User: A tyrosine sits on a strand in this site on chloramphenicol acetyltransferase, a bacterial antibiotic resistance enzyme. How does my minibinder meet it and its surroundings?

Target: MHLGESFYTEEELKQFGFKYLGKDVKIKRNVGIFFTENVSIGDHVRIDDFTIIVAGQPGMTIGSYVHIASHCYLAASHGIVMEDFSGISPGVKIFSGSDDYSGERLTNPTLPKKYIGGKGGTVLLKRHVIIGAGTTILPGCVLGEGTSVGAMSLVTKSLDPWGVYFGIPVRRLKDRKKKLLDLEREFLENMN

Starting binder: MEFLPPSIAEYPDGTIIITLKAFKDFKDKNGNKKRLRIRIRITIIKEGKKYTVKVKIKIEIDS

In silico complex, binder last:
């Protein structure tokens, strides 16, 4: 017995109106997902407690073998895509939209739309992208396949594949090893 | 049938694995909601000018 919350049952998950729900999806009960009709989830996905997903349009697309750890904030008002084998650590924040900081428009959702501005861009985490704890990703960033981002970092622009990045804003520290691709191939080839 | 976006993995030795997933919702004879799921995995192995293609198909029906 564990102190804490369990996962939703498969039957419960089927009732929440996801756009698509794959097999073996594990979502803890203290997860908030808003606009589930705009959320697609592949197979073998785990989402841990106190994560919040707000999926406006085009919403949130999650592939297979994805882990979204606890205390994440995913603002998918302009789209977030997490491809197969991607993952984000506790406290990661991803924003696909930003308010107007220039002073040209009013700045918050308590106002009628005609007065507010802001901009957005889809955030894409490609295959094997891994994001360290507490890192923030800004709108419109494409993180190439195999990108590794350290903890407590700030991603302000798209990142080239197979790099290890760190900092505020991130900089490429070194190339990431690709041995994991041999293991992925073995895993996929041995799958029934 | 509804098709999901393809999953494409490329490996350093030139092997490519493509995974295609599709589903169709239907009602059985008793009116119970069911989902047909199809997974197609295509492995393409390049050896010089020759290609070997392997295909695995999994078909499941679940509630």

Expert: That tyrosine, target Y20, touches binder L4, F23 and R37. The binder's strands also meet polar loops and a target helix bearing L181, E184, R185 and L188. The structures and binding effects here are a model's predictions, presumably sensible guesses, and none is measured.

User: With that as the working design, what does the binder mutation I8D do?

Expert: It is predicted to diminish binding. On the second strand, isoleucine and aspartate alike only graze target R127, so the added charge gains no salt bridge. Binder R39 loses contact with target M191, but the cause of the decline is unclear.

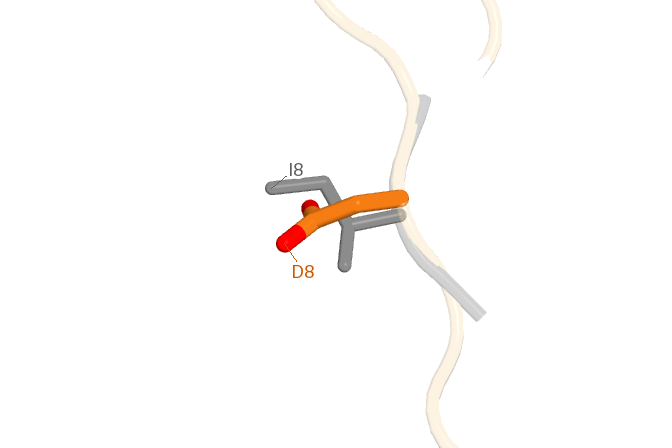
I8D has no target residue near enough to draw; close-ups show old side chains in gray, new ones in orange and target residues in blue. Here and below, any dashes link polar atoms that lie close in one sampled model; the description keeps to bonds found in a majority of the models.

User: What about L4I with I17V?

Expert: This variant is predicted to bind far more weakly, and it cannot be reliably placed. Binder L4 originally rests against target Y20, and binder I17 against target L188. Reshaping one and shortening the other may loosen these hydrophobic contacts, though their effects cannot be separated.

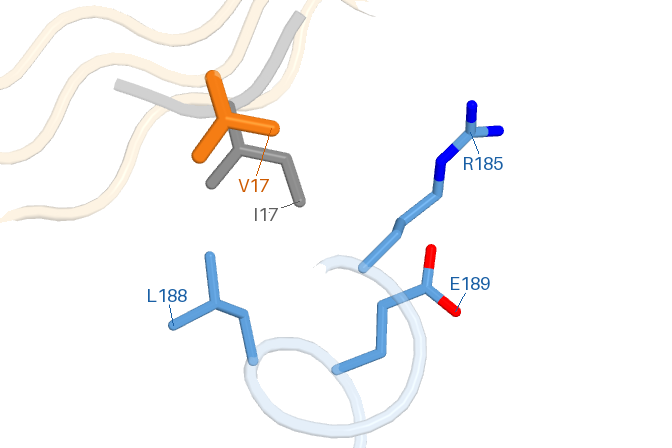
I17V is shown with target R185, L188 and E189.

User: And R41F?

Expert: Predicted binding diminishes sharply. This fourth-strand arginine hydrogen-bonds to the target's L188 backbone and leans on its M191. Phenylalanine cannot donate that bond, and no dependable binding arrangement emerges.

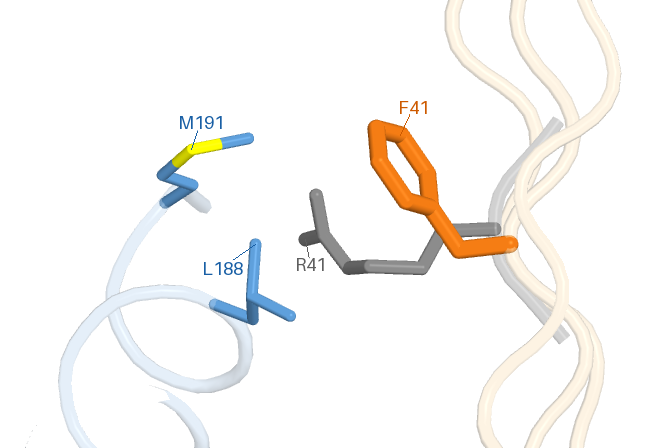
R41F appears beside target L188 and M191.

User: How does Y11H with K21Y fare?

Expert: Much weaker binding is predicted, with the binder's position uncertain. Binder Y11 normally lies against target L181, E184 and R185, while binder K21 forms a salt bridge with target D43 and a hydrogen bond with target S64. The smaller ring, the lost charge or both could be responsible.

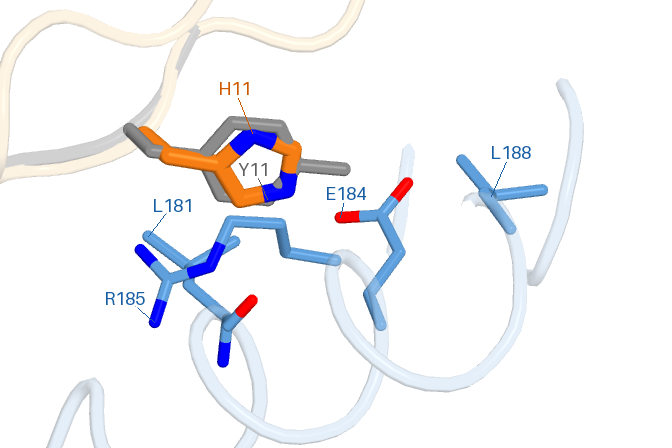
Y11H is drawn among target L181, E184, R185 and L188.

User: What does Y11F do?

Expert: It leaves predicted binding about the same, so the working design stays. Phenylalanine covers the same three helix residues, suggesting that the ring matters more than the hydroxyl.

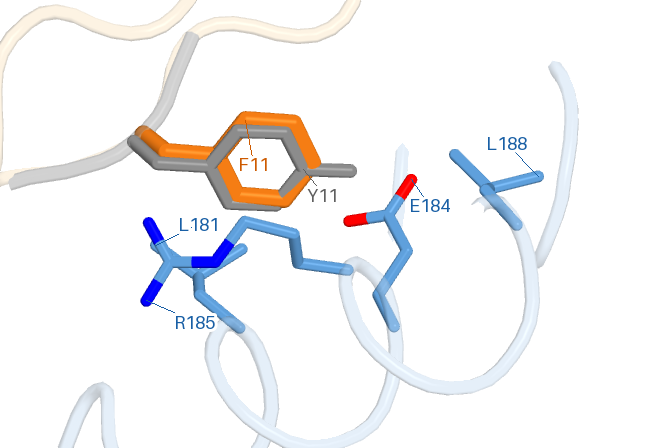
Y11F is shown with target L181, E184, R185 and L188.

User: And Y11E?

Expert: It is predicted to diminish binding greatly, leaving no trustworthy placement. Glutamate removes the ring and would bring negative charge toward target L181 and E184, probably a poor trade even with target R185 nearby.

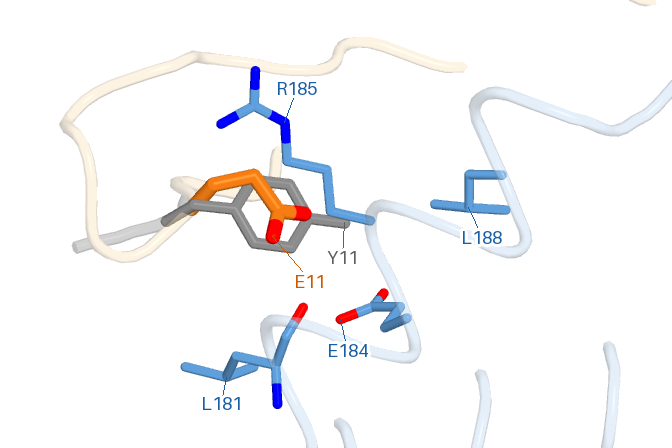
Y11E is overlaid on the working design's pose beside target L181, E184, R185 and L188.

User: What about I8Y with D13Q?

Expert: The variant is predicted to bind far more weakly, with no clear docking position. It adds bulk where binder I8 skims target R127 and removes the charge that pairs binder D13 with target R185. Either could contribute.

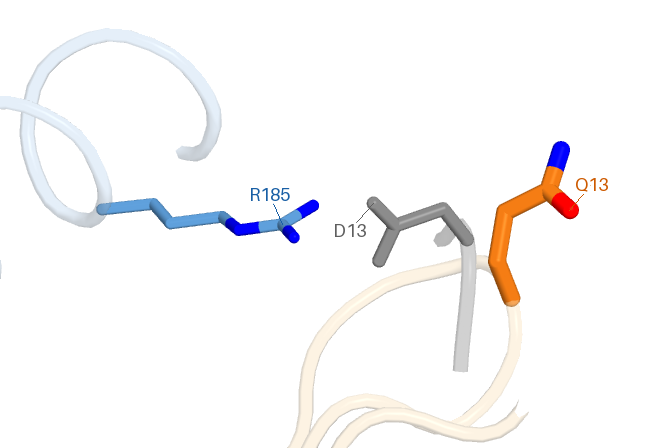
D13Q, from the double mutation, appears with target R185.

User: How does R41E fare?

Expert: Binding is predicted to diminish steeply, and the complex is uncertain. Glutamate cannot replace arginine as a donor to the target's L188 backbone, and its charge may sit badly near carbonyl oxygens.

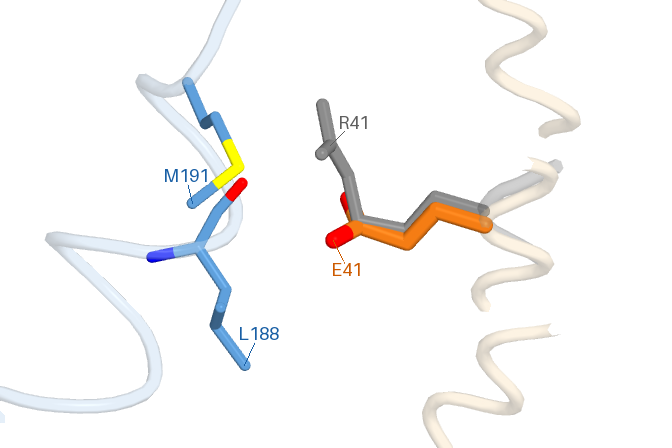
R41E is overlaid on the working design's pose near target L188 and M191.

User: And D13Q alone?

Expert: This variant is predicted to bind more weakly. The loop residue loses its salt bridge to target R185 and finds no lasting replacement, so the charge seems useful. The decline is smaller than with I8Y included, implying that the tyrosine adds harm in that pair.

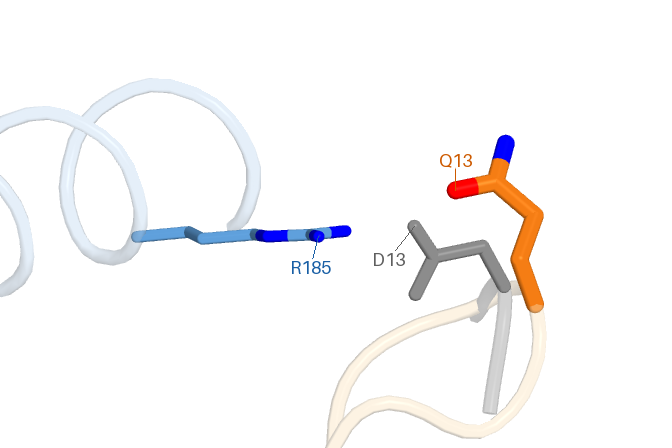
D13Q is shown beside target R185.

User: What does D62Y do?

Expert: It is predicted to boost binding and joins the working design. The fifth-strand aspartate sits near target E10, another negative residue, whereas tyrosine lies against target K23. Relieved repulsion and added packing plausibly both help. Binder R37 also gains a salt bridge to target D43, although binder R39 leaves target M191 and binder R41 loses its backbone bond.

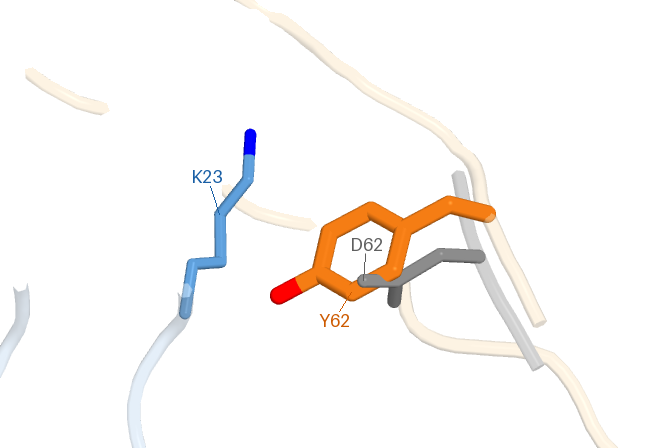
D62Y appears next to target K23.

User: What about Y11R with F23M?

Expert: Together they are predicted to diminish binding severely, and no reliable arrangement remains. The binder gives up two aromatic rings, one on the target helix and one on target Y20, so neither mutation can be singled out.

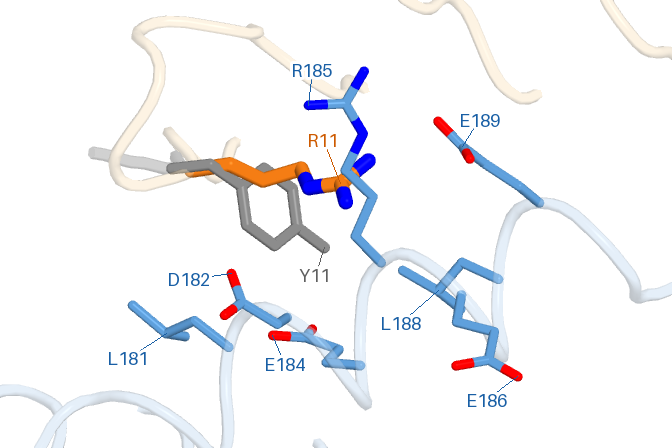
Y11R is overlaid on the working design's pose with target L181, D182, E184, R185, E186, L188 and E189.

User: And F23D?

Expert: Far weaker binding is predicted. This third-strand position still touches target Y20, but the binder shifts. Its T15 leaves target R185, and its K21 swaps target D43 for D84. A negative charge against the tyrosine ring may cost more than the new polar contacts elsewhere repay.

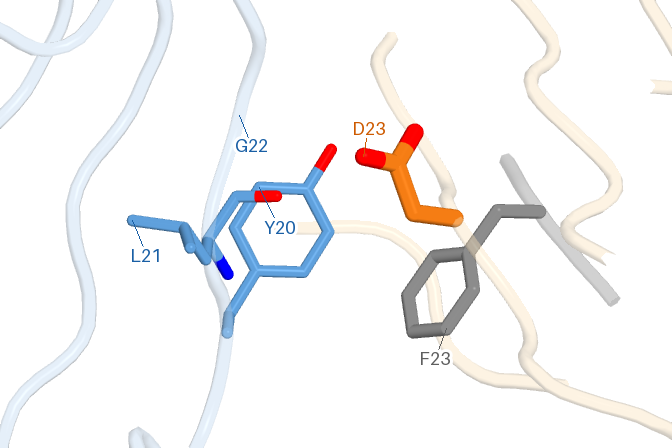
F23D is drawn with target Y20, L21 and G22.

User: How does R41F fare with D62Y present?

Expert: Again the variant is predicted to bind much more weakly. Phenylalanine fails to keep arginine's contact with target M191, and binder R39 loses its bond to the target's N192 backbone. The working design already lacks the bond to target L188, so arginine's reach or charge may be what matters.

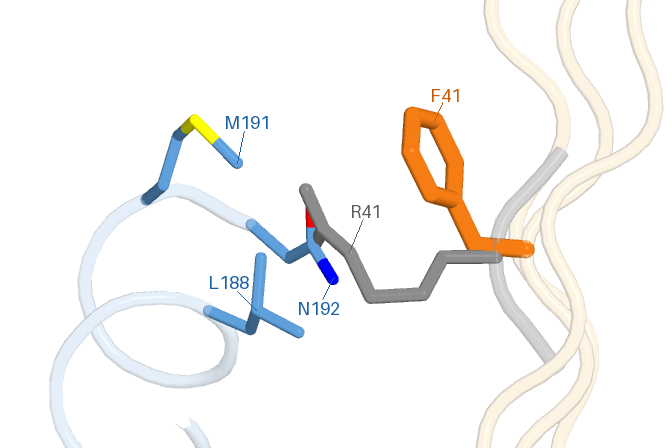
R41F is shown near target L188, M191 and N192.

User: What does R37F do?

Expert: Tighter binding is predicted, and the mutation is carried forward. This fourth-strand arginine hydrogen-bonds to target Y20 and pairs with target D43, while phenylalanine only brushes them. The benefit may be indirect: binder Y11 gains a hydrogen bond to target E184, and binder R39 and R41 recover their contacts with target M191 and L188, respectively.

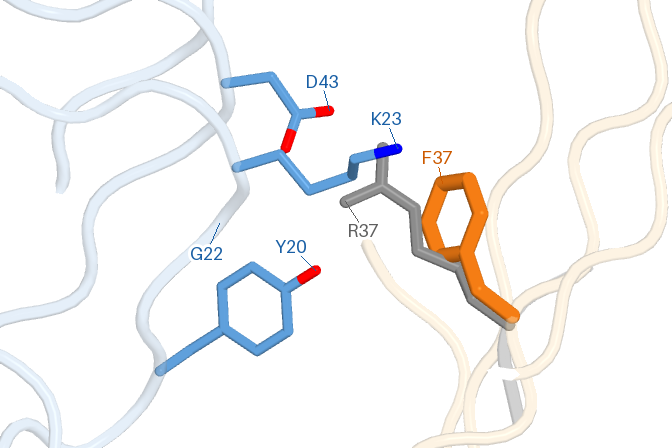
R37F appears among target Y20, G22, K23 and D43.

User: What about T15D with F23Q?

Expert: The pair is predicted to boost binding, and both enter the working design. At binder position 15, on the third strand, a salt bridge to target R185 replaces a hydrogen bond and packing. Binder Q23 stays against target Y20 and adds a hydrogen bond to the target's L21 backbone, which its neutral amide can donate and aspartate cannot. Binder E2 and P5 gain contact with target K19 and T61, while the two recovered arginine contacts lapse. Neither mutation can take sole credit.

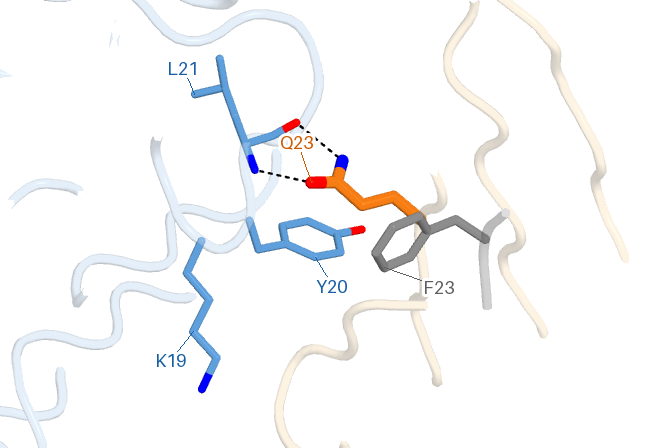
F23Q is shown with target K19, Y20 and L21.

User: And L4A?

Expert: The variant is predicted to bind more weakly. Alanine on the first strand still reaches target Y20 but presumably covers less of it. The contacts with target K19 and T61 also disappear, as does binder F37's with target G22.

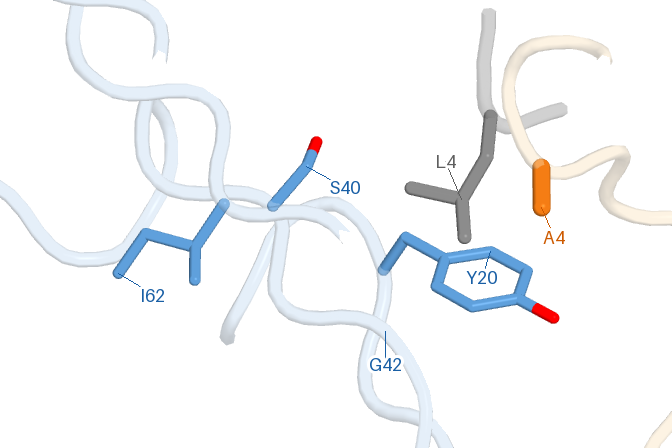
L4A is drawn beside target Y20, S40, G42 and I62.

User: How does K21R fare?

Expert: Predicted binding is essentially unchanged, so lysine stays. Arginine keeps the hydrogen bond to target S64 and pairs with target D84 instead of D43, apparently an even exchange.

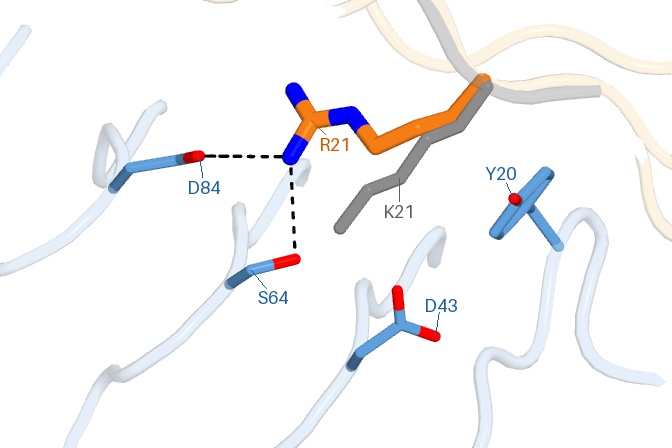
K21R appears with target Y20, D43, S64 and D84.

User: What does Y11R do alone?

Expert: It is predicted to diminish binding drastically, leaving the binder's placement unresolved. Tyrosine covers the target helix and hydrogen-bonds to its E184. Arginine could in principle pair with that glutamate, but it seems unable to replace the ring's broad packing surface.

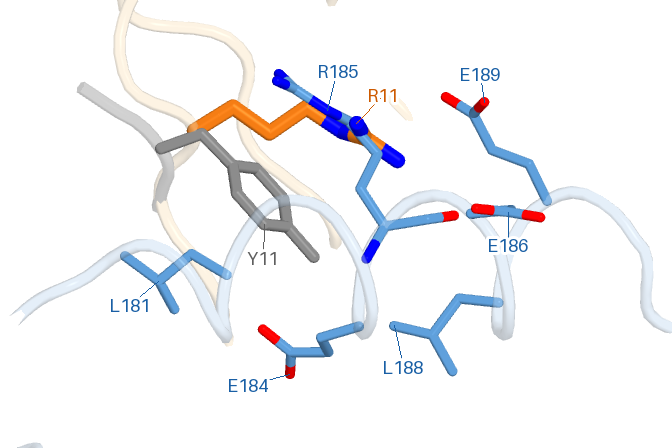
Y11R is overlaid on the working design's pose with target L181, E184, R185, E186, L188 and E189.

User: Which design comes out best?

Expert: The one carrying T15D, F23Q, R37F and D62Y, which is predicted to bind far more tightly than the start.

Final binder: MEFLPPSIAEYPDGDIIITLKAQKDFKDKNGNKKRLFIRIRITIIKEGKKYTVKVKIKIEIYS

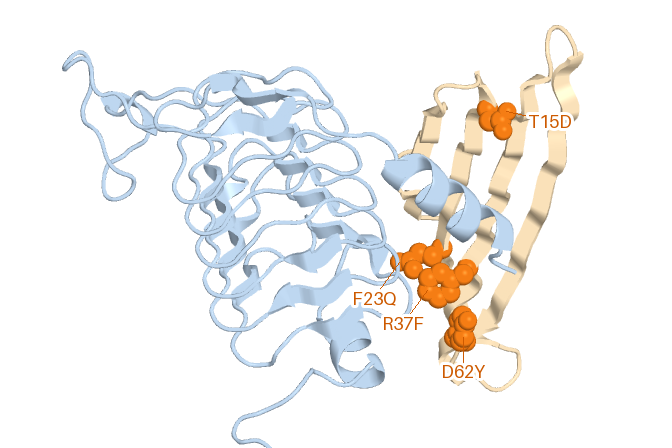
The whole complex shows the target in pale blue and the binder in pale orange, with mutated side chains as orange spheres.

User: What does this target want from a binder?

Expert: Along the target helix, the predictions favor tyrosine or phenylalanine at binder position 11 and negative charge facing target R185, from binder D13 and possibly D15. Near target M191, they favor arginine at binder position 41.

Around target Y20, they favor leucine over alanine at binder position 4 and an uncharged residue at 23, with glutamine supported only alongside T15D. Target K23 suits aromatic rings at binder positions 37 and 62, and the acidic loops accept lysine or arginine at binder position 21.

The predictions argue against charge of either sign at binder position 11, aspartate at 8, 23 or 62, and phenylalanine or glutamate at 41. The same substitution can cut both ways: replacing arginine with phenylalanine is predicted to boost binding at binder position 37 and greatly diminish it at 41.